# Designing a nanobody against a bacterial putative pre-16S rRNA nuclease

This site on the bacterial putative pre-16S rRNA nuclease posed a problem of mixed chemistry. Hydrophobic side chains lay among acidic and basic ones across strands, loops and helices, so a binder had to cover nonpolar surface without burying charges unpaired.

Target sequence: MGRSLGIDLGSKRVGIALSDKSNIIASPFKTLSFKNHKDLLSQLGELINEFDVKTIVLGLPLNMNGIDSPQTKKIREFKSSLLKFNIPIIYEDERLSSVSAKKSMVIQNIKTGYNKPEIDMRAAAIILQQHLDKINN

Starting nanobody (VHH): EVQLVESGGGLVQPGRSLTLSCAASGFTVGFYVMGWYRQAPGKQRELVAAIVFDITNYADSVKGRFTISRDNAKNSIYLQMNSLRPEDTALYYCARGLFFDEEGAYTYWGQGTQVTVSS

Structures and binding effects alike were model predictions, and experiments might show otherwise. Numbering is sequential along each chain and follows no antibody scheme. Residues belong to the binder unless marked as the target's.

## 1. p.Phe31Leu + p.Phe53Tyr + p.Ile55Arg

In CDR1, Phe31 lay against target Glu118 and Arg122. In CDR2, Phe53 touched target Arg122 and Ile126, and Ile55 touched target Ile25 and Gln129. The combination was predicted to be beneficial and became the running best.

Leu31 added target Ile110 and Tyr114, Tyr53 hydrogen-bonded to the backbone of target Ala26, and Arg55 added a salt bridge to target Asp133. Elsewhere, Thr28 gained a hydrogen bond to target Glu118. The new polar pairings plausibly helped, although no substitution was isolated.

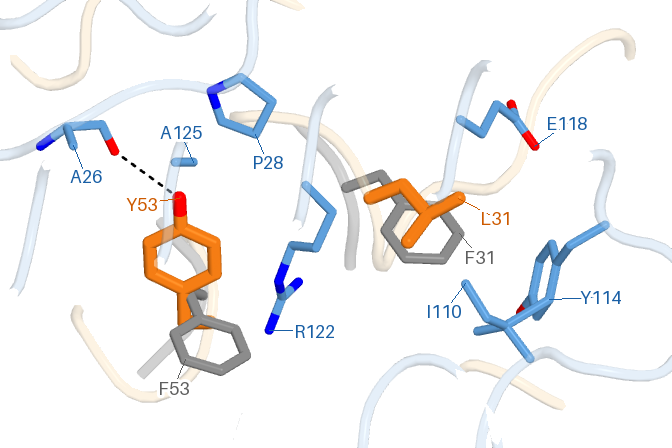
The p.Phe31Leu + p.Phe53Tyr sites, with old side chains gray, new ones orange, and target residues, including Ala26, Glu118 and Arg122, blue. Each close-up shows one of several predicted models, with close polar atoms joined by dashes; only those that persist from model to model count as bonds in the text.

## 2. p.Gly30Tyr + p.Tyr53Glu + p.Leu98Asp

Gly30 had no stable contact, and Tyr53 engaged target Ala26 and Arg122. Leu98 in CDR3 touched target Phe29 and Phe51 while its backbone bonded to target Ser27. Predicted affinity fell sharply, and the binder could not be placed reliably. A carboxylate beside two phenylalanines may have been especially costly.

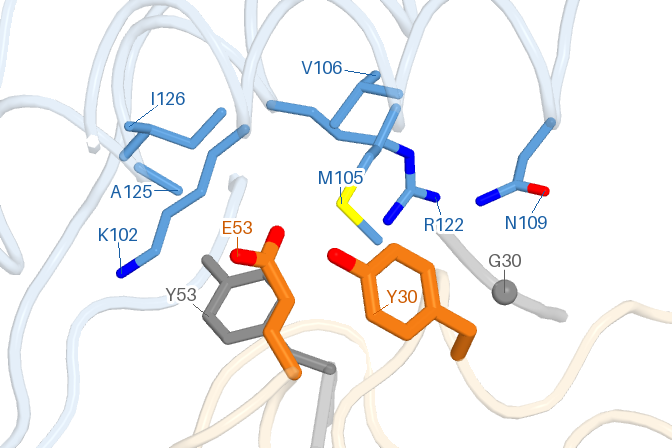
The p.Tyr53Glu + p.Gly30Tyr sites with target Met105, Arg122 and Ile126.

## 3. p.Leu31Phe + p.Asp54Gly + p.Asp101Phe

Leu31 touched target Ile110, Tyr114, Glu118 and Arg122. Asp54 had no lasting partner, and Asp101 in CDR3 sat near the like charge of target Asp20. The modelled interaction got weaker.

Phe31 lost target Tyr114, and neither Gly54 nor Phe101 made a stable contact. Any relief of charge repulsion apparently did not compensate.

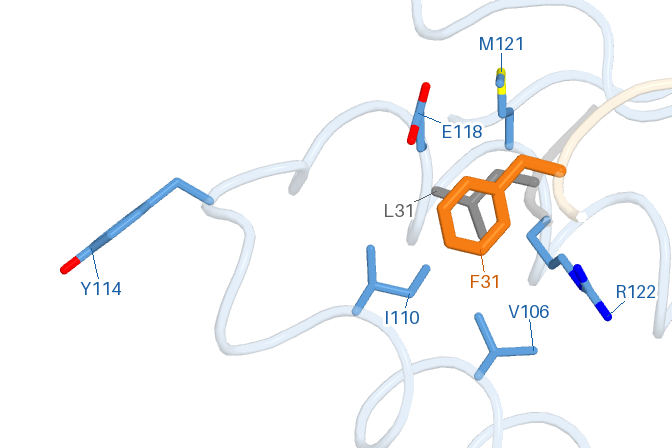
The p.Leu31Phe site with target Ile110, Tyr114 and Glu118.

## 4. p.Val52Trp + p.Tyr53Gln + p.Phe100Ile

Val52 grazed target Ile25 and Pro28, Tyr53 engaged target Ala26 and Arg122, and Phe100 in CDR3 rested on target Ile25. This variant was predicted to be strongly deleterious and gave no dependable complex. Crowding by tryptophan or the loss of either original ring could have been responsible.

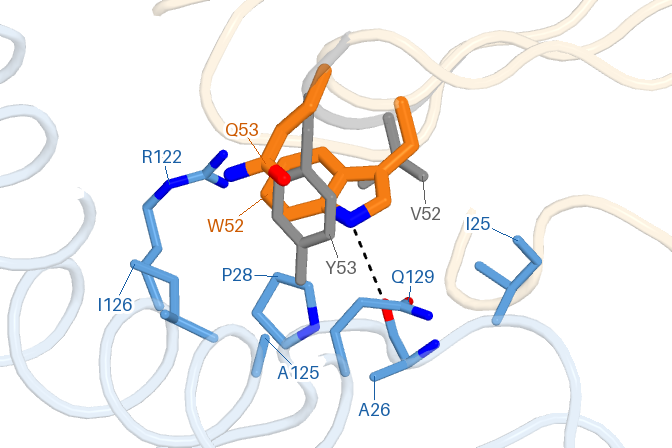
The p.Tyr53Gln + p.Val52Trp sites with target Ile25, Ala26 and Arg122.

## 5. p.Thr28Arg + p.Tyr32Arg + p.Arg55Val

Thr28 and Tyr32 in CDR1 both hydrogen-bonded to target Glu118, while Arg55 paired with target Asp133. Predicted affinity was lower than for the running best.

Arg28 bonded to target Tyr114 instead, Arg32 only brushed target Met121, and Val55 kept the packing without the salt bridge. Neither new arginine paired with the glutamate, so lost polar bonds probably explained the decline.

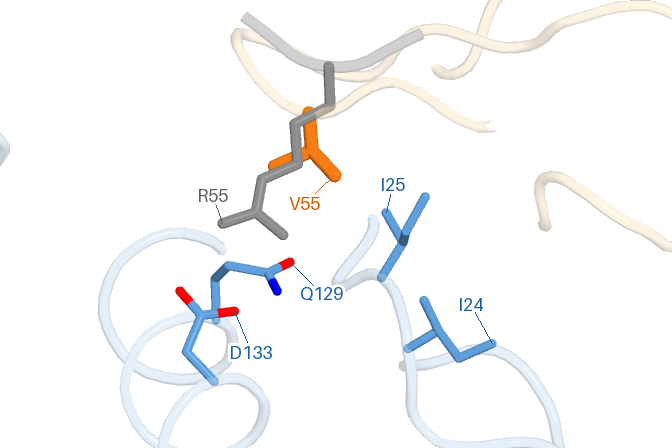
The p.Arg55Val site with target Ile25, Gln129 and Asp133.

## 6. p.Leu31Phe + p.Gly97Lys + p.Gly104Asp

Leu31 lay among target Ile110, Tyr114, Glu118 and Arg122, whereas neither CDR3 glycine had a stable contact. Predicted affinity rose, making this the running best.

Phe31 kept those neighbours except target Ile110, and Lys97 and Asp104 found no steady partners on the target. The contacts did not explain the gain, though replacing flexible glycines may have steadied the loop.

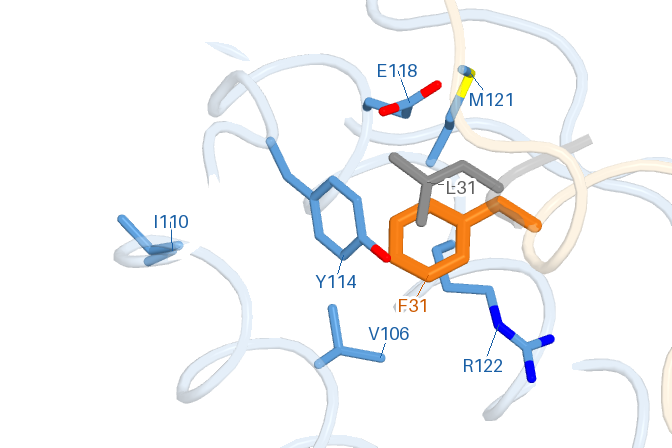
The p.Leu31Phe site with target Tyr114, Glu118 and Arg122.

## 7. p.Arg55Met + p.Leu98Ser + p.Asp101Tyr

Arg55 bridged to target Asp133, Leu98 touched target Phe29 and Phe51, and Asp101 lay near target Asp20. The substitutions were predicted to weaken binding greatly, leaving the binder's placement uncertain. Methionine cannot form a salt bridge and serine offers little nonpolar surface, so both were plausible causes.

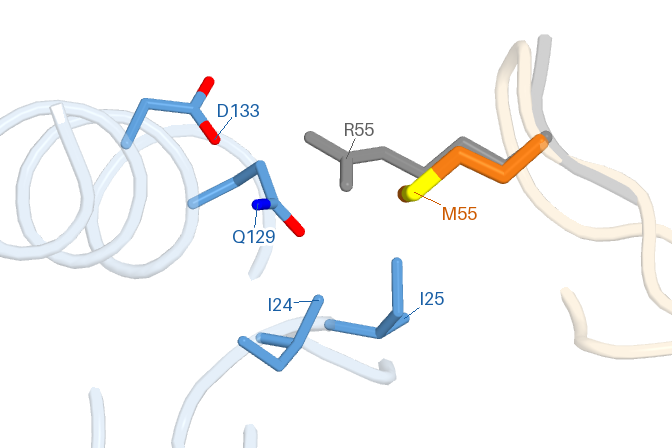
The p.Arg55Met site, overlaid on the earlier design's pose, with target Ile25 and Asp133.

## 8. p.Asp54Gly + p.Asp101Phe

Asp54 still lacked a target partner, and Asp101 still sat close to target Asp20. The modelled interaction got stronger, and this variant became the running best.

Gly54 made no stable contact, but Phe101 covered target Asp20, Ile24 and Ile25, probably exchanging repulsion for useful packing. Phe31 also gained target Met105. This sequence differed from variant 3 only by Lys97 and Asp104, suggesting that one or both helped CDR3 present the new ring.

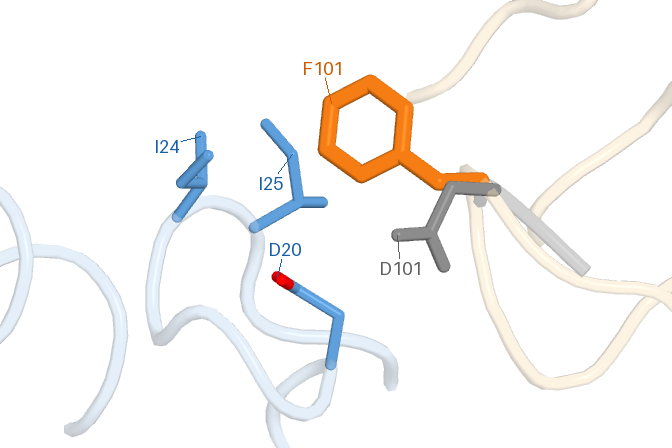
The p.Asp101Phe site with target Asp20, Ile24 and Ile25.

## 9. p.Leu98His + p.Phe100Ile + p.Tyr106Leu

Within CDR3, Leu98 and Tyr106 shared target Phe29 and Phe51, Tyr106 hydrogen-bonded to target Glu50, and Phe100 touched target Ile25. Predicted affinity was far lower. No trustworthy arrangement emerged, perhaps because polar histidine and the smaller aliphatic side chains covered this hydrophobic surface poorly.

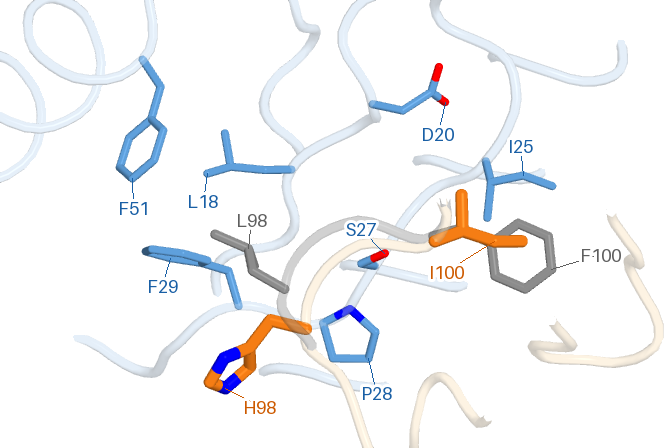
The p.Leu98His + p.Phe100Ile sites with target Ile25, Phe29 and Phe51.

## 10. p.Thr28Val + p.Leu98Phe + p.Phe100Tyr

Thr28 bonded to target Glu118 through both backbone and side chain. Leu98 touched target Phe29 and Phe51, and Phe100 met target Ile25. A large fall in predicted affinity followed.

Val28 touched target Tyr114 and lost both bonds, Phe98 lost target Phe51, and Tyr100 stayed on target Ile25. The missing threonine hydroxyl and a poorer fit at position 98 were likely contributors.

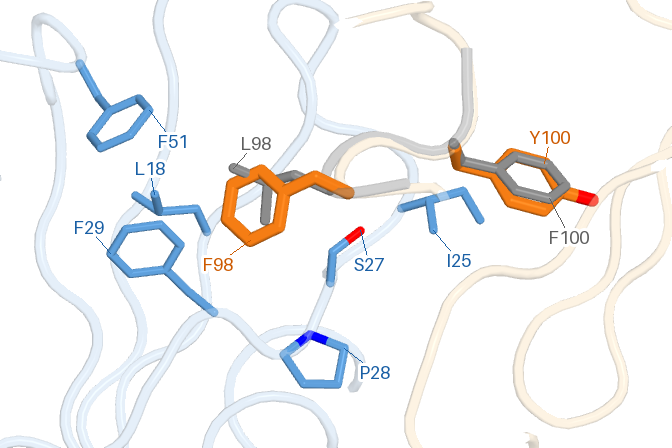
The p.Leu98Phe + p.Phe100Tyr sites with target Ile25, Ser27 and Phe29.

## 11. p.Thr28Arg + p.Phe101Lys

Thr28 hydrogen-bonded to target Glu118, and Phe101 covered target Asp20, Ile24 and Ile25. The pair was predicted to be deleterious.

Arg28 kept the backbone bond but not the side-chain one, and Lys101 made no stable contact despite the nearby aspartate. Complementary charge seemed a poor replacement for a well-placed hydroxyl and ring.

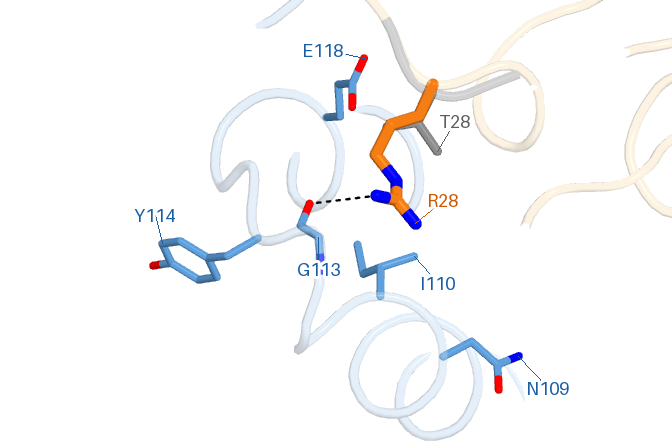
The p.Thr28Arg site with target Tyr114 and Glu118.

## 12. p.Phe31Lys + p.Glu102Asp + p.Tyr106Phe

Phe31 touched target Met105, Gln108, Glu118 and Arg122. Glu102 formed a salt bridge with target Arg3, and Tyr106 bonded to target Glu50. The modelled interaction got much weaker, with no reliable binding geometry. Losing the ring at 31, reach at 102 or the hydroxyl at 106 might each have mattered.

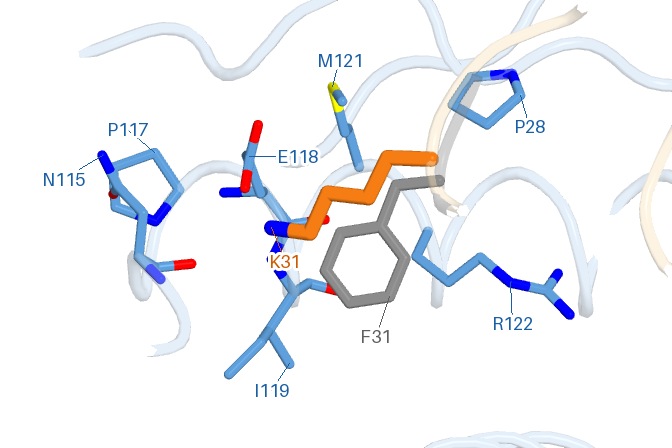
The p.Phe31Lys site, overlaid on the earlier design's pose, with target Glu118 and Arg122.

## 13. p.Phe31Val + p.Arg55Thr + p.Phe99Arg

Phe31 lay against the target's helices, Arg55 paired with target Asp133, and Phe99 in CDR3 nestled among target Arg3, Leu18, Ser19 and Phe51. Predicted affinity fell steeply, and the complex was uncertain. Arginine probably suited that partly hydrophobic, already positive spot poorly, though the two smaller side chains could also have contributed.

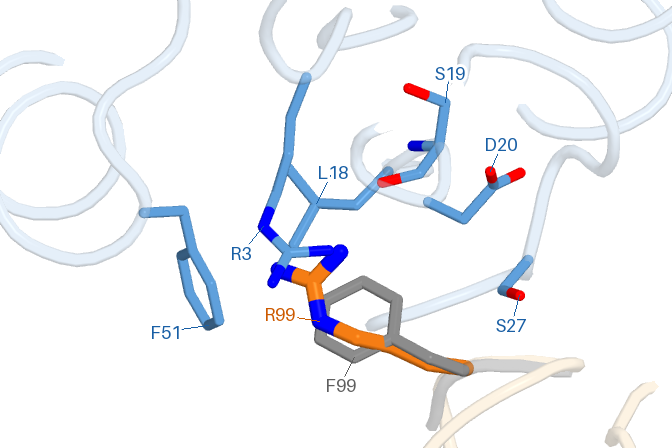
The p.Phe99Arg site, overlaid on the earlier design's pose, with target Arg3, Leu18 and Phe51.

## 14. p.Thr28Val + p.Phe31Leu + p.Phe99Asn

Thr28 and Phe31 both met target Glu118, while Phe99 reached target Leu18 and Phe51. Together the changes were predicted to weaken binding severely, and no contacts could be assigned with confidence. Leu31 had been tolerated earlier, so suspicion fell more on the lost hydroxyl at 28 and ring at 99.

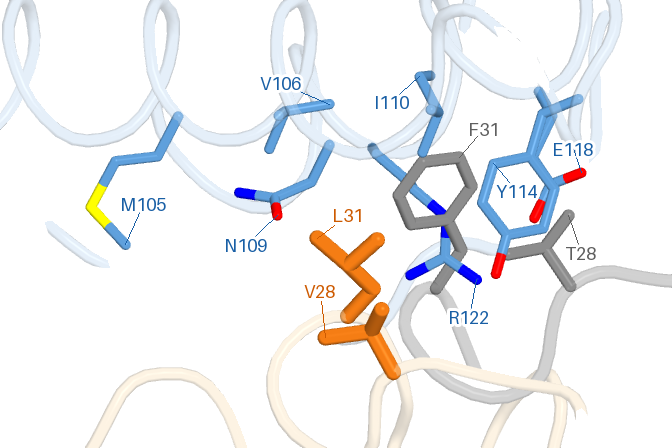
The p.Phe31Leu + p.Thr28Val sites with target Met105, Tyr114 and Glu118.

## 15. p.Phe31Asn + p.Tyr32Arg + p.Arg55Phe

Phe31 spanned target Met105, Gln108, Glu118 and Arg122, Tyr32 engaged target Glu118 and Met121, and Arg55 bridged to target Asp133. The variant was predicted to be highly deleterious.

Asn31 and Arg32 bonded to the backbones of target Glu118 and Phe29, respectively, while Phe55 retained only target Ile25. These new bonds apparently could not repay the lost packing and acid pairings.

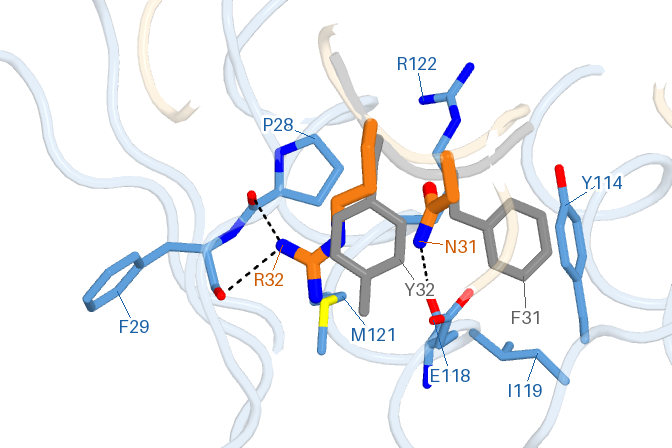
The p.Phe31Asn + p.Tyr32Arg sites with target Phe29, Glu118 and Arg122.

## 16. p.Gly30Thr + p.Tyr32Val + p.Tyr106Met

Gly30 skimmed target Gln108, while Tyr32 and Tyr106 hydrogen-bonded to target Glu118 and Glu50, respectively. Predicted affinity was much lower.

Thr30 and Met106 had no stable contacts, and Val32 only grazed target Pro28. Each tyrosine had supplied both packing and a bond to an acid, a combination the replacements presumably could not match.

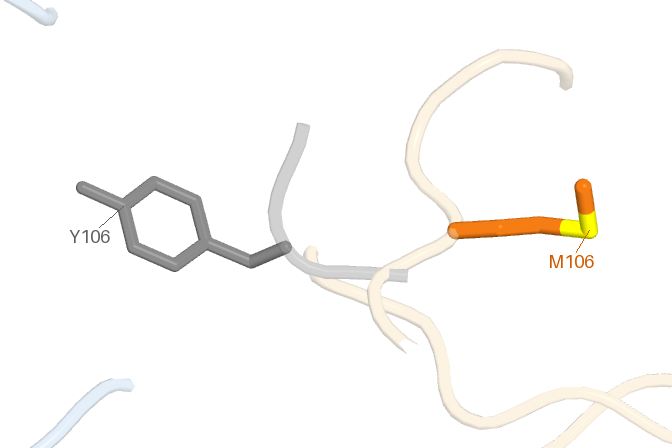
The p.Tyr106Met site, with the old binder overlaid on the new pose and no target residue close enough to draw.

## 17. p.Phe27His + p.Tyr53Glu

Phe27 in CDR1 lightly touched target Glu118. Tyr53 bonded to the backbone of target Ala26 and leaned on target Arg122. The modelled interaction weakened.

His27 remained marginal, while Glu53 formed a salt bridge with target Arg122 but lost the backbone bond. That bridge was probably worth less than the tyrosine's ring and hydroxyl.

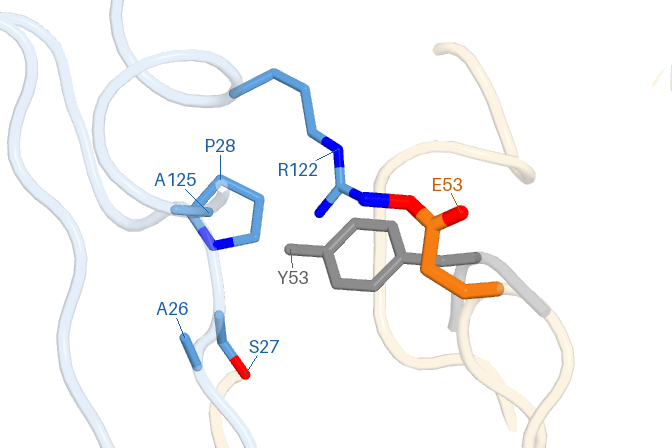
The p.Tyr53Glu site with target Ala26 and Arg122.

## 18. p.Tyr32Phe + p.Leu98Tyr + p.Phe100Tyr

Tyr32 bonded to target Glu118, Leu98 touched target Phe29 and Phe51, and Phe100 rested on target Ile25. These substitutions were predicted to weaken binding greatly.

Phe32 still packed but could not hydrogen-bond, Tyr98 lost target Phe51, and Tyr100 gained nothing. As in variant 10, a missing hydroxyl and an ill-fitting ring at 98 offered a likely explanation.

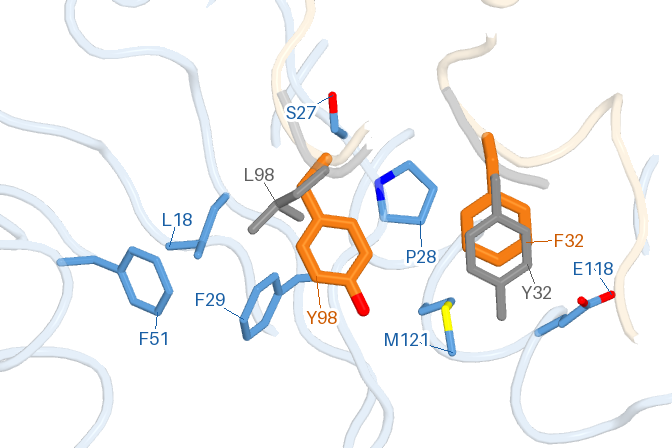
The p.Leu98Tyr + p.Tyr32Phe sites with target Phe29, Phe51 and Glu118.

## The final design and what the predictions favored

Variant 8 was the overall best, with a confidently modelled interface and far higher predicted affinity than the start. It carried p.Phe53Tyr + p.Asp54Gly + p.Ile55Arg + p.Gly97Lys + p.Asp101Phe + p.Gly104Asp, position 31 having returned to phenylalanine.

Final sequence: EVQLVESGGGLVQPGRSLTLSCAASGFTVGFYVMGWYRQAPGKQRELVAAIVYGRTNYADSVKGRFTISRDNAKNSIYLQMNSLRPEDTALYYCARKLFFFEEDAYTYWGQGTQVTVSS

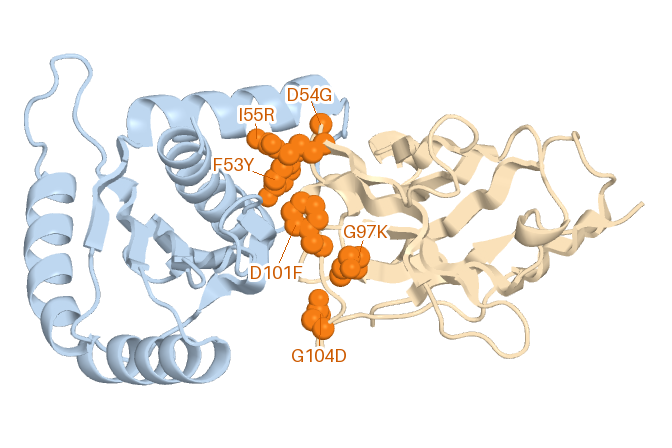
The final complex, with the target pale blue, the binder pale orange and side chains that differ from the start as orange spheres.

Because substitutions came in groups, preferences at single positions remained inferences. The predictions favored a hydrophobic CDR3 face: leucine at 98 against target Phe29 and Phe51, phenylalanine at 99 beside target Leu18, and phenylalanines at 100 and 101 over target Ile25. Lys97 and Asp104, taken together, appeared to help indirectly. On the target's helices, position 31 suited a large nonpolar side chain.

Around that packing, the predictions favored precisely placed polar groups. Hydroxyls on Thr28 and Tyr32 served target Glu118, Tyr53 reached the backbone of target Ala26, and Tyr106 met target Glu50. The long charged side chains of Arg55 and Glu102 paired with target Asp133 and Arg3, respectively.

The predictions disfavored polar or aromatic replacements at 98, polar ones at 99, either charge at 101, and giving up an established hydrogen bond or ring merely to place an opposite charge near the target.